Biochemist: The target is an archaeal DUF86 domain-containing protein, or possibly one domain of it: MAKPSIKERIDEKIEQIDKFMEELYSSIPQSLELEDYKKDFKLKAICEHYFEKIIEAVEDLAFLVMNHKEFKYPEYENEIFDILYKNKIISEILTKKLKNAKGMRNFIAHQYGKIDDVLVYHAIFEELEKDINEFLDNIKEVMR

The starting design is an 84-residue minibinder: GVEEIIEILKEIKDIDQAISIGRAMVGHYLKKEDKELYEEVREAMIERSIEELEKALEKLKEKGFSPELIKFVELTLEKLKEHQ

Here is the predicted structure of the unmutated complex.
């Protein structure tokens, strides 16, 4: 059985992210107050799970694109989105938003408790959908 | 609570984490109260502009917003200055 090409792996990762986004946003209300979010143990578990999976997959996709385009490897892990920006794949503003999302995912992994609810709620209900869809559109464009 | 989040933000070394917390807390305290000023603070934090965030902070103080909101903006500003 042949191993998928890096371009096929990029396509598969895009599909995976699209699937995670669809599963998440079809599973939660379009809007919700923070205090109602805090009370809903199952909703919090869903949101935390998908936030982590989506950000991880976005980082994986960025890495695959960097390798496919043969960009210079970053000295530091948190520079992966900066490399995409320097090579005109994503905007400066989107770069900063994705770096913030990665920073938040890393922060939540330390499990600071109740602050995780505020951070995940803010990301899920206010920012993530737009930012991730914009990222995917940018990647699809450069992979044509 | 709020006090715990303030202490966490004071100790954070990673600027990306600090900005994310600051933006989330500003959204929590400001978005429903003053959408225009919320967008000004949010944009300043996304752009990491010390000058624009200082201007927004002065407006928050002039309008008499809560000490908690002021503190989150001040801490985020402090982290930006330390990082740059």
């Amino acid at each position: 059985m042949a191993k998928p090409s890096i371009k096929e792996r990029i396509d598969e990762k895009i599909e995976q992210i699209d699937k995670f986004m669809e599963e998440l946003y079809s599973s939660i209300p379009q809007s919700l107050e923070l205090e109602d979010y805090k009370k809903d143990f199952k909703l919090k578990a869903i949101c935390e799970h998908y936030f982590e999976k989506i950000i991880e997959a976005v980082e994986d996709l960025a890495f695959l694109v960097m390798n496919h385009k043969e960009f210079k490897y970053p000295e530091y892990e948190n520079e992966i989105f900066d490399i995409l920006y320097k090579n005109k794949i994503i905007s400066e503003i989107l770069t900063k938003k994705l770096k913030n999302a990665k920073g938040m995912r890393n922060f939540i992994a330390h499990q600071y408790g109740k602050i995780d609810d505020v951070l995940v709620y803010h990301a899920i209900f206010e920012e993530l959908e737009k930012d991730i869809n914009e990222f995917l559109d940018n990647i699809k464009e450069v992979m044509r | 609570g709020v006090e715990e989040i303030i202490e966490i933000l004071k100790e954070i070394k990673d600027i990306d984490q600090a900005i994310s917390i600051g933006r989330a807390m500003v959204g929590h305290y400001l978005k429903k109260e003053d959408k225009e000023l919320y967008e000004e603070v949010r944009e300043a934090m996304i752009e990491r502009s010390i000058e624009e965030l200082e201007k927004a902070l002065e407006k928050l103080k002039e309008k008499g917003f809560s000490p908690e909101l002021i503190k989150f903006v001040e801490l985020t500003l402090e982290k930006l200055k330390e990082h740059q």

Where does it sit?

Structural biologist: On a mostly helical surface, where the target's hydrophobic Met104, Phe107 and Leu119 accompany its polar Asn100 and His122, several lysines, and acidic Glu126 and Glu127. The binder's second helix makes most of the contacts. All structures and binding changes here are computed, not measured.

Biochemist: Does Ile5→Phe + Ala24→Ile strengthen the binder's hold?

Structural biologist: No, predicted binding gets weaker. In the parent, meaning the best design so far, Ile5 touches target Ile115, and Ala24 rests against target Leu119 and His122. The variant cannot be placed reliably. Crowding is plausible, but either edit could be responsible.

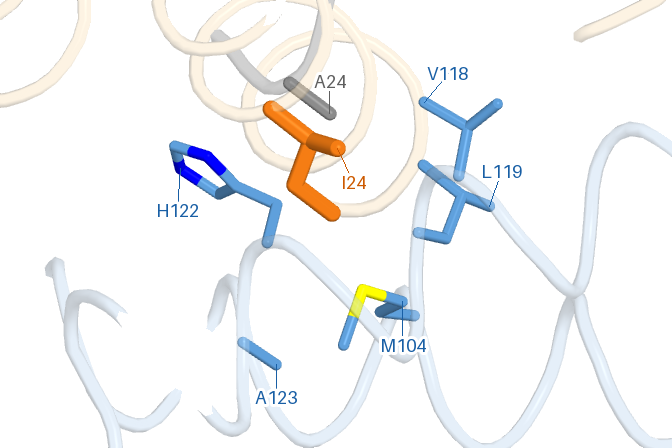
Ala24→Ile is overlaid on the parent's pose, with the old side chain gray, the new one orange, and target residues, including Leu119 and His122, blue. Only one of the repeated predictions is pictured each time, with dashes for its possible hydrogen bonds; some don't hold up in repeat predictions, and the text doesn't count them.

Biochemist: In your view, does Lys31→Tyr + Ile46→Gly make it stick better?

Structural biologist: No, modelled binding is worse. The edits remove Lys31's salt bridge to target Glu126 and the third-helix side chain that meets target Ile93 and Lys97. Either loss could matter, though the new arrangement is uncertain.

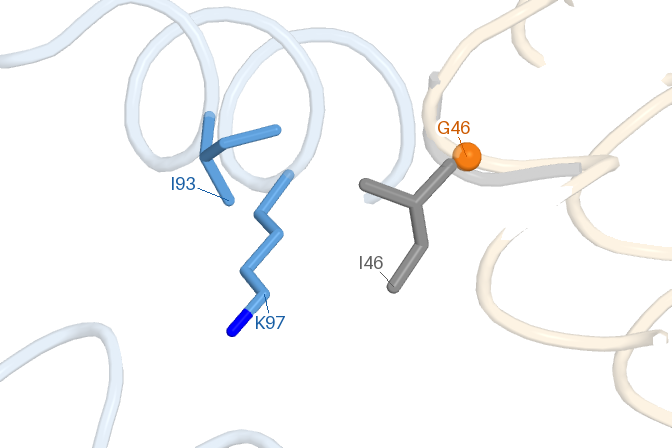
Ile46→Gly is overlaid on the parent's pose beside target Ile93 and Lys97.

Biochemist: What is the impact of Tyr38→Arg?

Structural biologist: Predicted strength is about the same, so the parent stays. Tyr38 grazes target His122, whereas arginine pairs with target Glu126. The binder's Lys31 loses its bridge to that glutamate, suggesting that one ion pair simply replaces another.

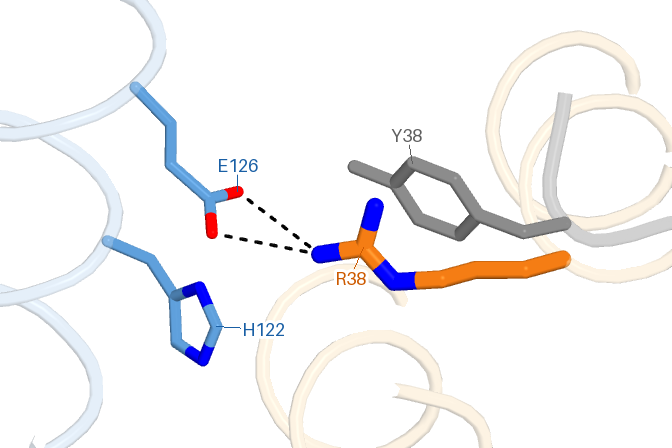
Tyr38→Arg is shown with target His122 and Glu126.

Biochemist: If built, would Arg23→Gly + Ala24→Gly beat the parent?

Structural biologist: Probably not; it is predicted to fall short. No dependable placement emerges, but glycines give up Arg23's salt bridge to target Glu127 and Ala24's methyl group, and may also loosen the second helix.

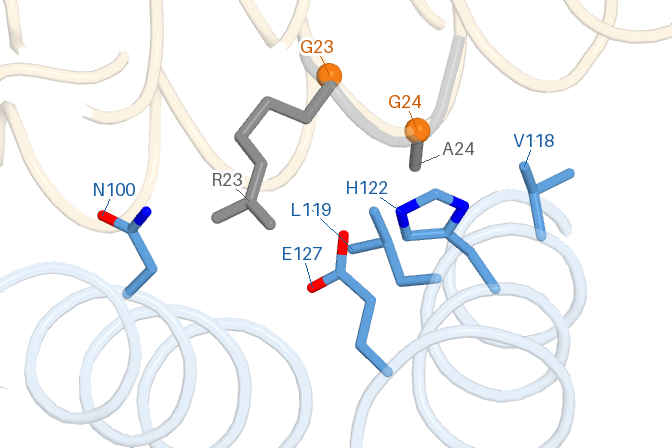
Arg23→Gly + Ala24→Gly is overlaid on the parent's pose near target Leu119, His122 and Glu127.

Biochemist: Does Ser20→Ala + Leu60→Ile weaken or strengthen binding?

Structural biologist: It strengthens predicted binding, and both edits carry forward. Ser20's hydrogen bond to the backbone of target Asn100 gives way to alanine packing against that residue, with contact to target Met104 retained. The binder's Asp16 and Arg23 now hydrogen-bond to that asparagine, while its Arg48 lets go. Position 60 makes no consistent target contact, so Ala20 seems the likelier contributor, though neither edit is isolated.

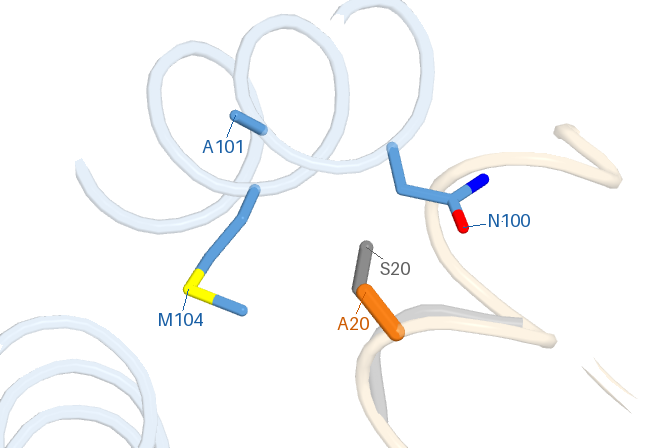
Ser20→Ala is shown with target Asn100 and Met104.

Biochemist: Does Arg42→Ile + Ile46→Val reduce binding?

Structural biologist: Yes, sharply in the prediction, and the binder's placement becomes unclear. Arg42 sits near the like-charged target Lys97 but bridges to target Glu127, while Ile46 leans on that lysine. Losing the bridge and trimming the packing may outweigh any relief from repulsion.

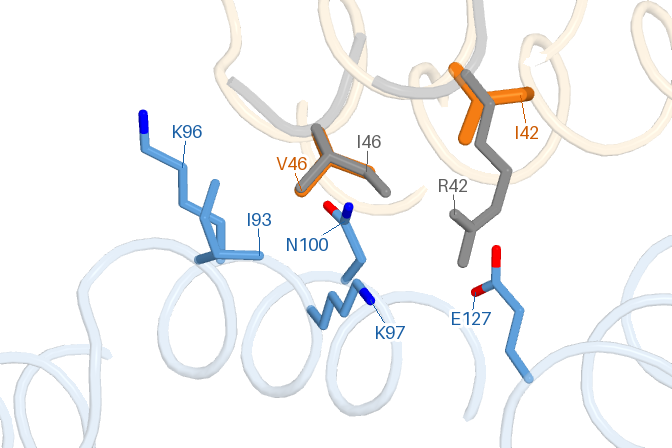
Arg42→Ile + Ile46→Val is shown with target Ile93, Lys97 and Glu127.

Biochemist: Does Arg48→Gln strengthen the hold?

Structural biologist: Yes, predicted binding strengthens greatly, making this the parent. This loop position goes from brushing target Asn100 to brushing target Lys96, and the binder's Ile46 regains an earlier contact with target Ile93. Less positive charge near the target's lysines may help; the contacts alone hardly explain so large a gain.

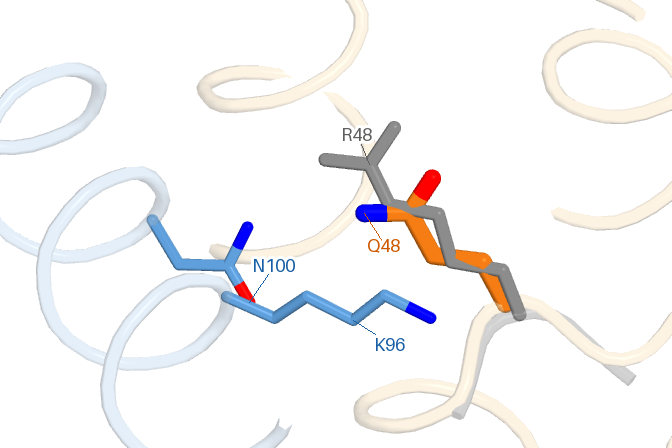
Arg48→Gln is shown with target Lys96 and Asn100.

Biochemist: Would you expect Ala24→Tyr + Glu47→Tyr to stick better?

Structural biologist: No, computed binding is worse. Tyr24 adds contacts with target Met104, Ala123 and Glu127, and Tyr47 trades a backbone hydrogen bond to target Lys96 for packing there. However, the binder's Arg23, His28 and Lys31 each lose packing, so added bulk may disturb how the second helix sits.

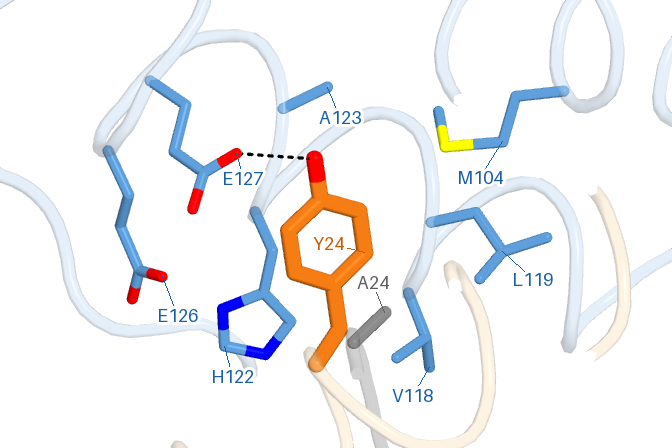
Ala24→Tyr is shown with target Met104, Leu119, His122 and Glu127.

Biochemist: How does Arg23→Gln + Ala24→Leu affect binding strength?

Structural biologist: Predicted strength drops steeply, with no trustworthy geometry. Glutamine lacks the charge for Arg23's bridge to target Glu127, and leucine may fit poorly where alanine meets target Leu119 and His122.

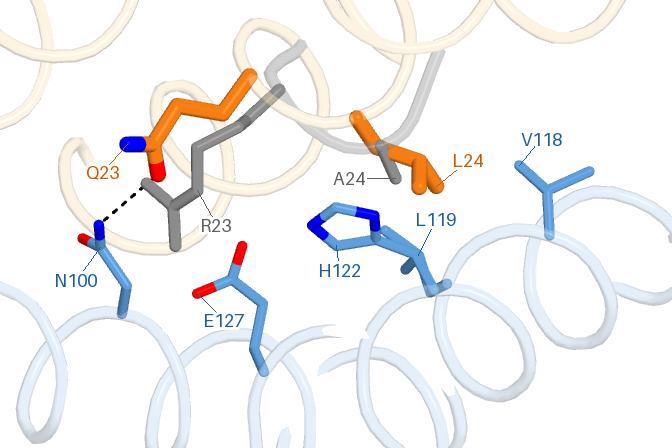
Arg23→Gln + Ala24→Leu is shown with target Leu119, His122 and Glu127.

Biochemist: Would a Tyr38→Leu + Glu47→Gln variant beat the parent?

Structural biologist: Probably not; it is expected to fall far short. Leu38 loses tyrosine's light touch on target His122, while Gln47 keeps the backbone bond to target Lys96. Along the second helix, Gln17 and Arg23 lose hydrogen bonds to target Gly103 and Asn100, respectively, as backbone bonds to target His122 appear. That suggests a less favorable seating.

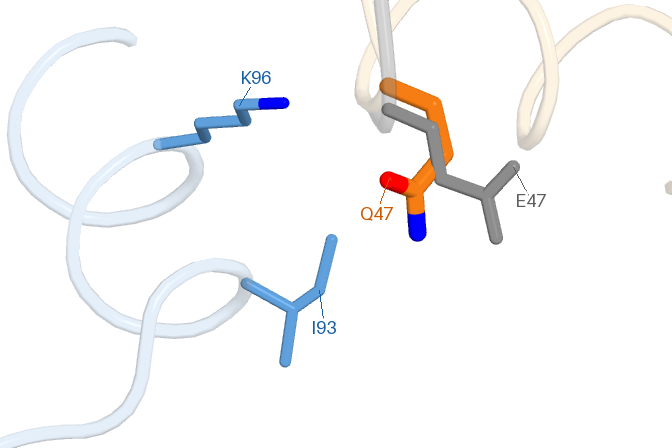
Glu47→Gln is shown with target Ile93 and Lys96.

Biochemist: Does Lys31→Val reduce binding?

Structural biologist: Yes, the predicted reduction is large. Lys31 both lies against target Glu126 and pairs with its charge. The variant's docking is unresolved, but short, neutral valine cannot make that bridge and suits helices less well.

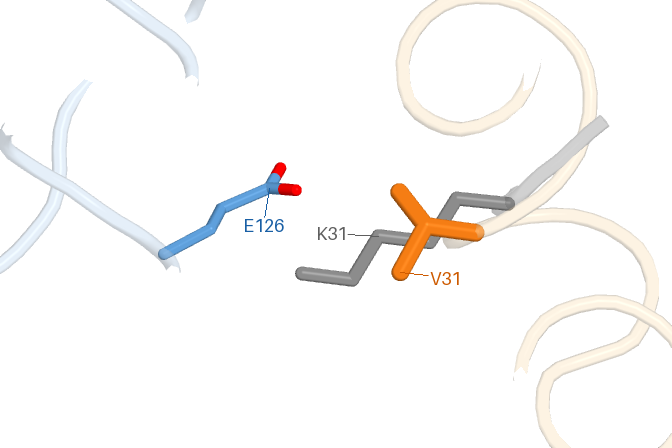
Lys31→Val is shown with target Glu126.

Biochemist: Does Asp16→Asn tighten the binder's grip?

Structural biologist: No, modelled binding gets weaker. Both residues touch target Lys99 and hydrogen-bond to target Asn100, so those contacts don't explain it. Losing a negative charge beside the lysine might.

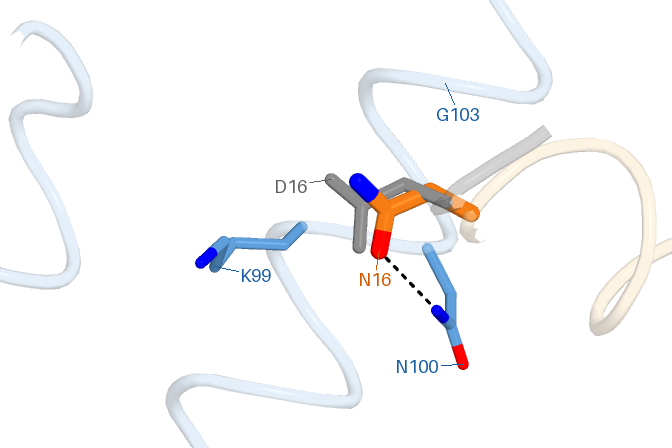
Asp16→Asn is shown with target Lys99 and Asn100.

Biochemist: Do you think Arg42→Pro + Glu47→Val sticks better?

Structural biologist: No, predicted binding is far worse. Arg42's bridge to target Glu127 goes, and proline may disrupt the third helix. The structure is too uncertain to tell whether position 47 keeps its backbone bond to target Lys96.

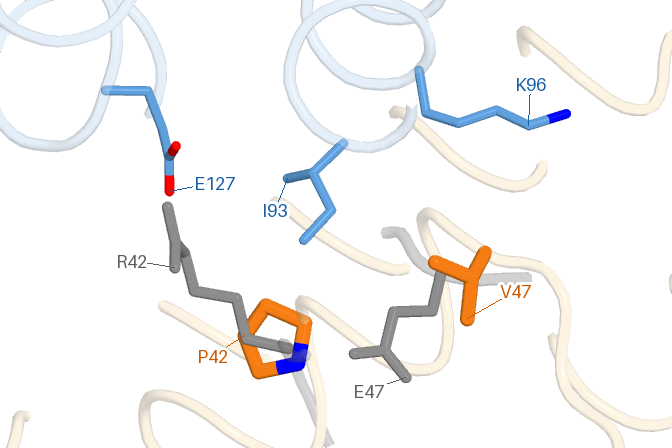
Arg42→Pro + Glu47→Val is shown with target Lys96 and Glu127.

Biochemist: What does Ile21→Trp + Tyr38→Ala do to binding strength?

Structural biologist: Computed strength decreases greatly, and no convincing fit emerges. Ile21 nestles among target Met104, Phe107 and Leu119, where tryptophan may be too large. Removing Tyr38's ring, near target His122, could also contribute.

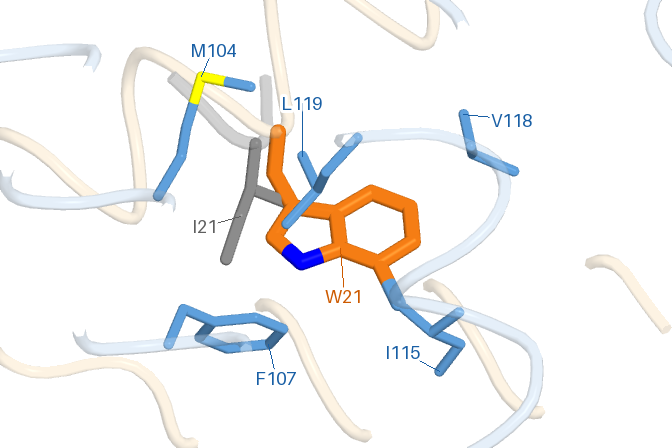
Ile21→Trp is shown with target Met104, Phe107 and Leu119.

Biochemist: Would Ala20→Gln outperform the parent?

Structural biologist: Probably not; the prediction puts it far behind. Alanine lies against target Asn100 and Met104, apparently with little room for a longer polar side chain, although the variant's own contacts are uncertain.

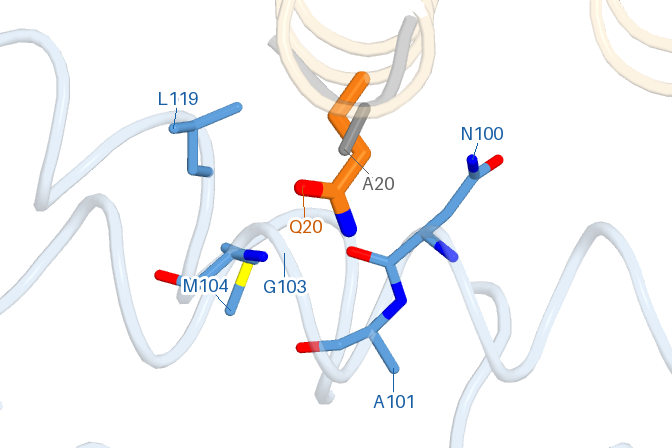
Ala20→Gln is shown with target Asn100, Gly103 and Met104.

Biochemist: Does Gly27→Ala weaken or strengthen binding?

Structural biologist: It strengthens modelled binding and joins the parent. Glycine has no stable target contact, whereas alanine reaches target His122 and may also steady the second helix. The gain comes despite the binder's Asp16 losing its hydrogen bond to target Asn100.

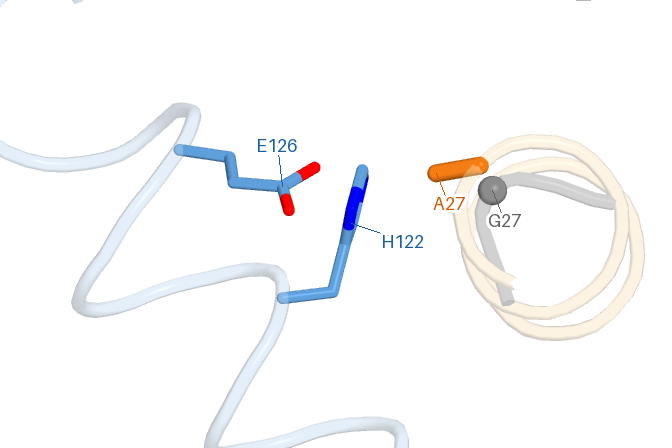
Gly27→Ala is shown with target His122 and Glu126.

Biochemist: Does Met45→Leu + Glu47→Arg reduce binding?

Structural biologist: No, predicted binding increases, and both edits are kept. Position 45 has no lasting target contact either way, and Arg47 only skims target Ile93 and Lys96, giving up Glu47's packing and backbone bond. The binder's His28 gains target Val118, and its Ile5 shifts from target Ile115 to Asp116. These changes don't clearly explain the gain.

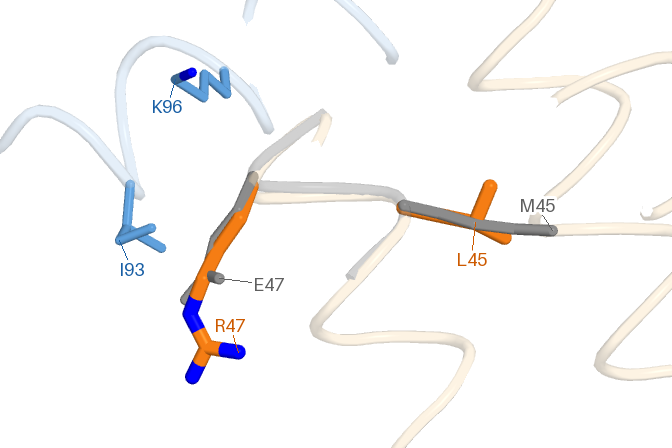
Met45→Leu + Glu47→Arg is shown with target Ile93 and Lys96.

Biochemist: Does Asp16→Asn + Arg23→Glu strengthen the hold?

Structural biologist: No, predicted binding gets much weaker. Asn16 gains a hydrogen bond to target Asn100, but position 23 loses its own and now confronts target Glu127 with a like charge. Repulsion probably contributes, though Asp16→Asn alone is also unfavorable in an earlier parent.

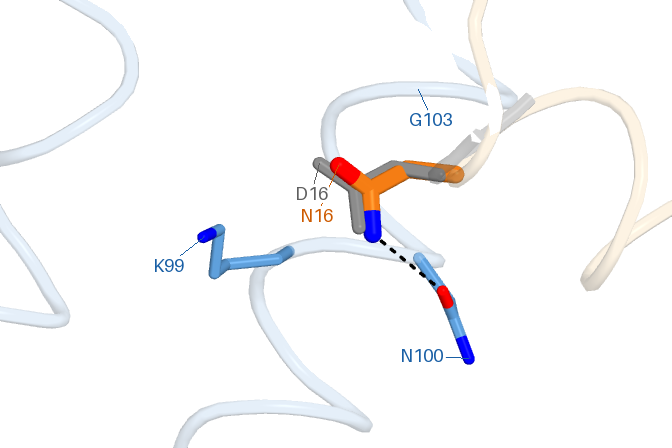
Asp16→Asn is shown with target Lys99, Asn100 and Gly103.

Biochemist: Which design comes out best overall?

Structural biologist: The one carrying Ser20→Ala + Gly27→Ala + Met45→Leu + Glu47→Arg + Arg48→Gln + Leu60→Ile. It is predicted to bind far better than the start, with a confidently modelled interface. Its sequence is: GVEEIIEILKEIKDIDQAIAIGRAMVAHYLKKEDKELYEEVREALIRQSIEELEKALEKIKEKGFSPELIKFVELTLEKLKEHQ

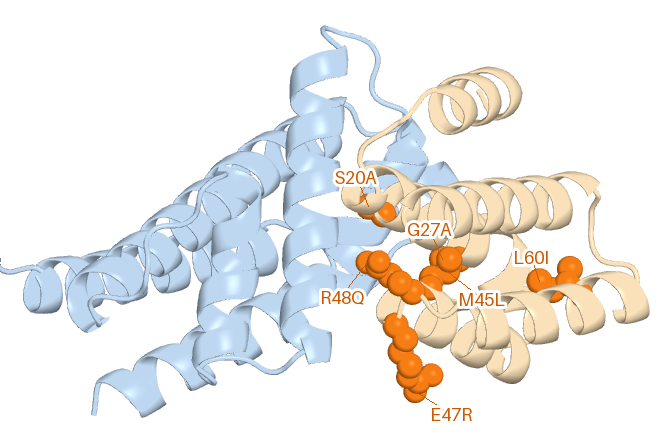
The final complex shows the target in pale blue and the binder in pale orange, with side chains that differ from the start as orange spheres.

Biochemist: So what does this target want from a binder?

Structural biologist: The predictions favor a closely seated second helix, with Ala20 against target Asn100 and Met104, Ala24 against target Leu119 and His122, and Ala27 against that same histidine. The binder's Ile8, Ile12 and Ile21 cover target Phe107, though no variant isolates their contributions.

They also favor complementary charges: the binder's Asp16 near target Lys99, its Lys31 at target Glu126, and its Arg23 and Arg42 at target Glu127. At binder position 48, near target Lys96, neutral glutamine is preferred to arginine, although the accepted Arg47 argues against a general ban on positive charge there.

They disfavor losing those charge pairings, adding bulk at binder positions 20, 21 or 24, and putting glycine or proline into the contacting helices. The evidence is clearest at positions 16, 20, 27, 31 and 48, where edits stand alone; the other preferences are inferred from paired edits.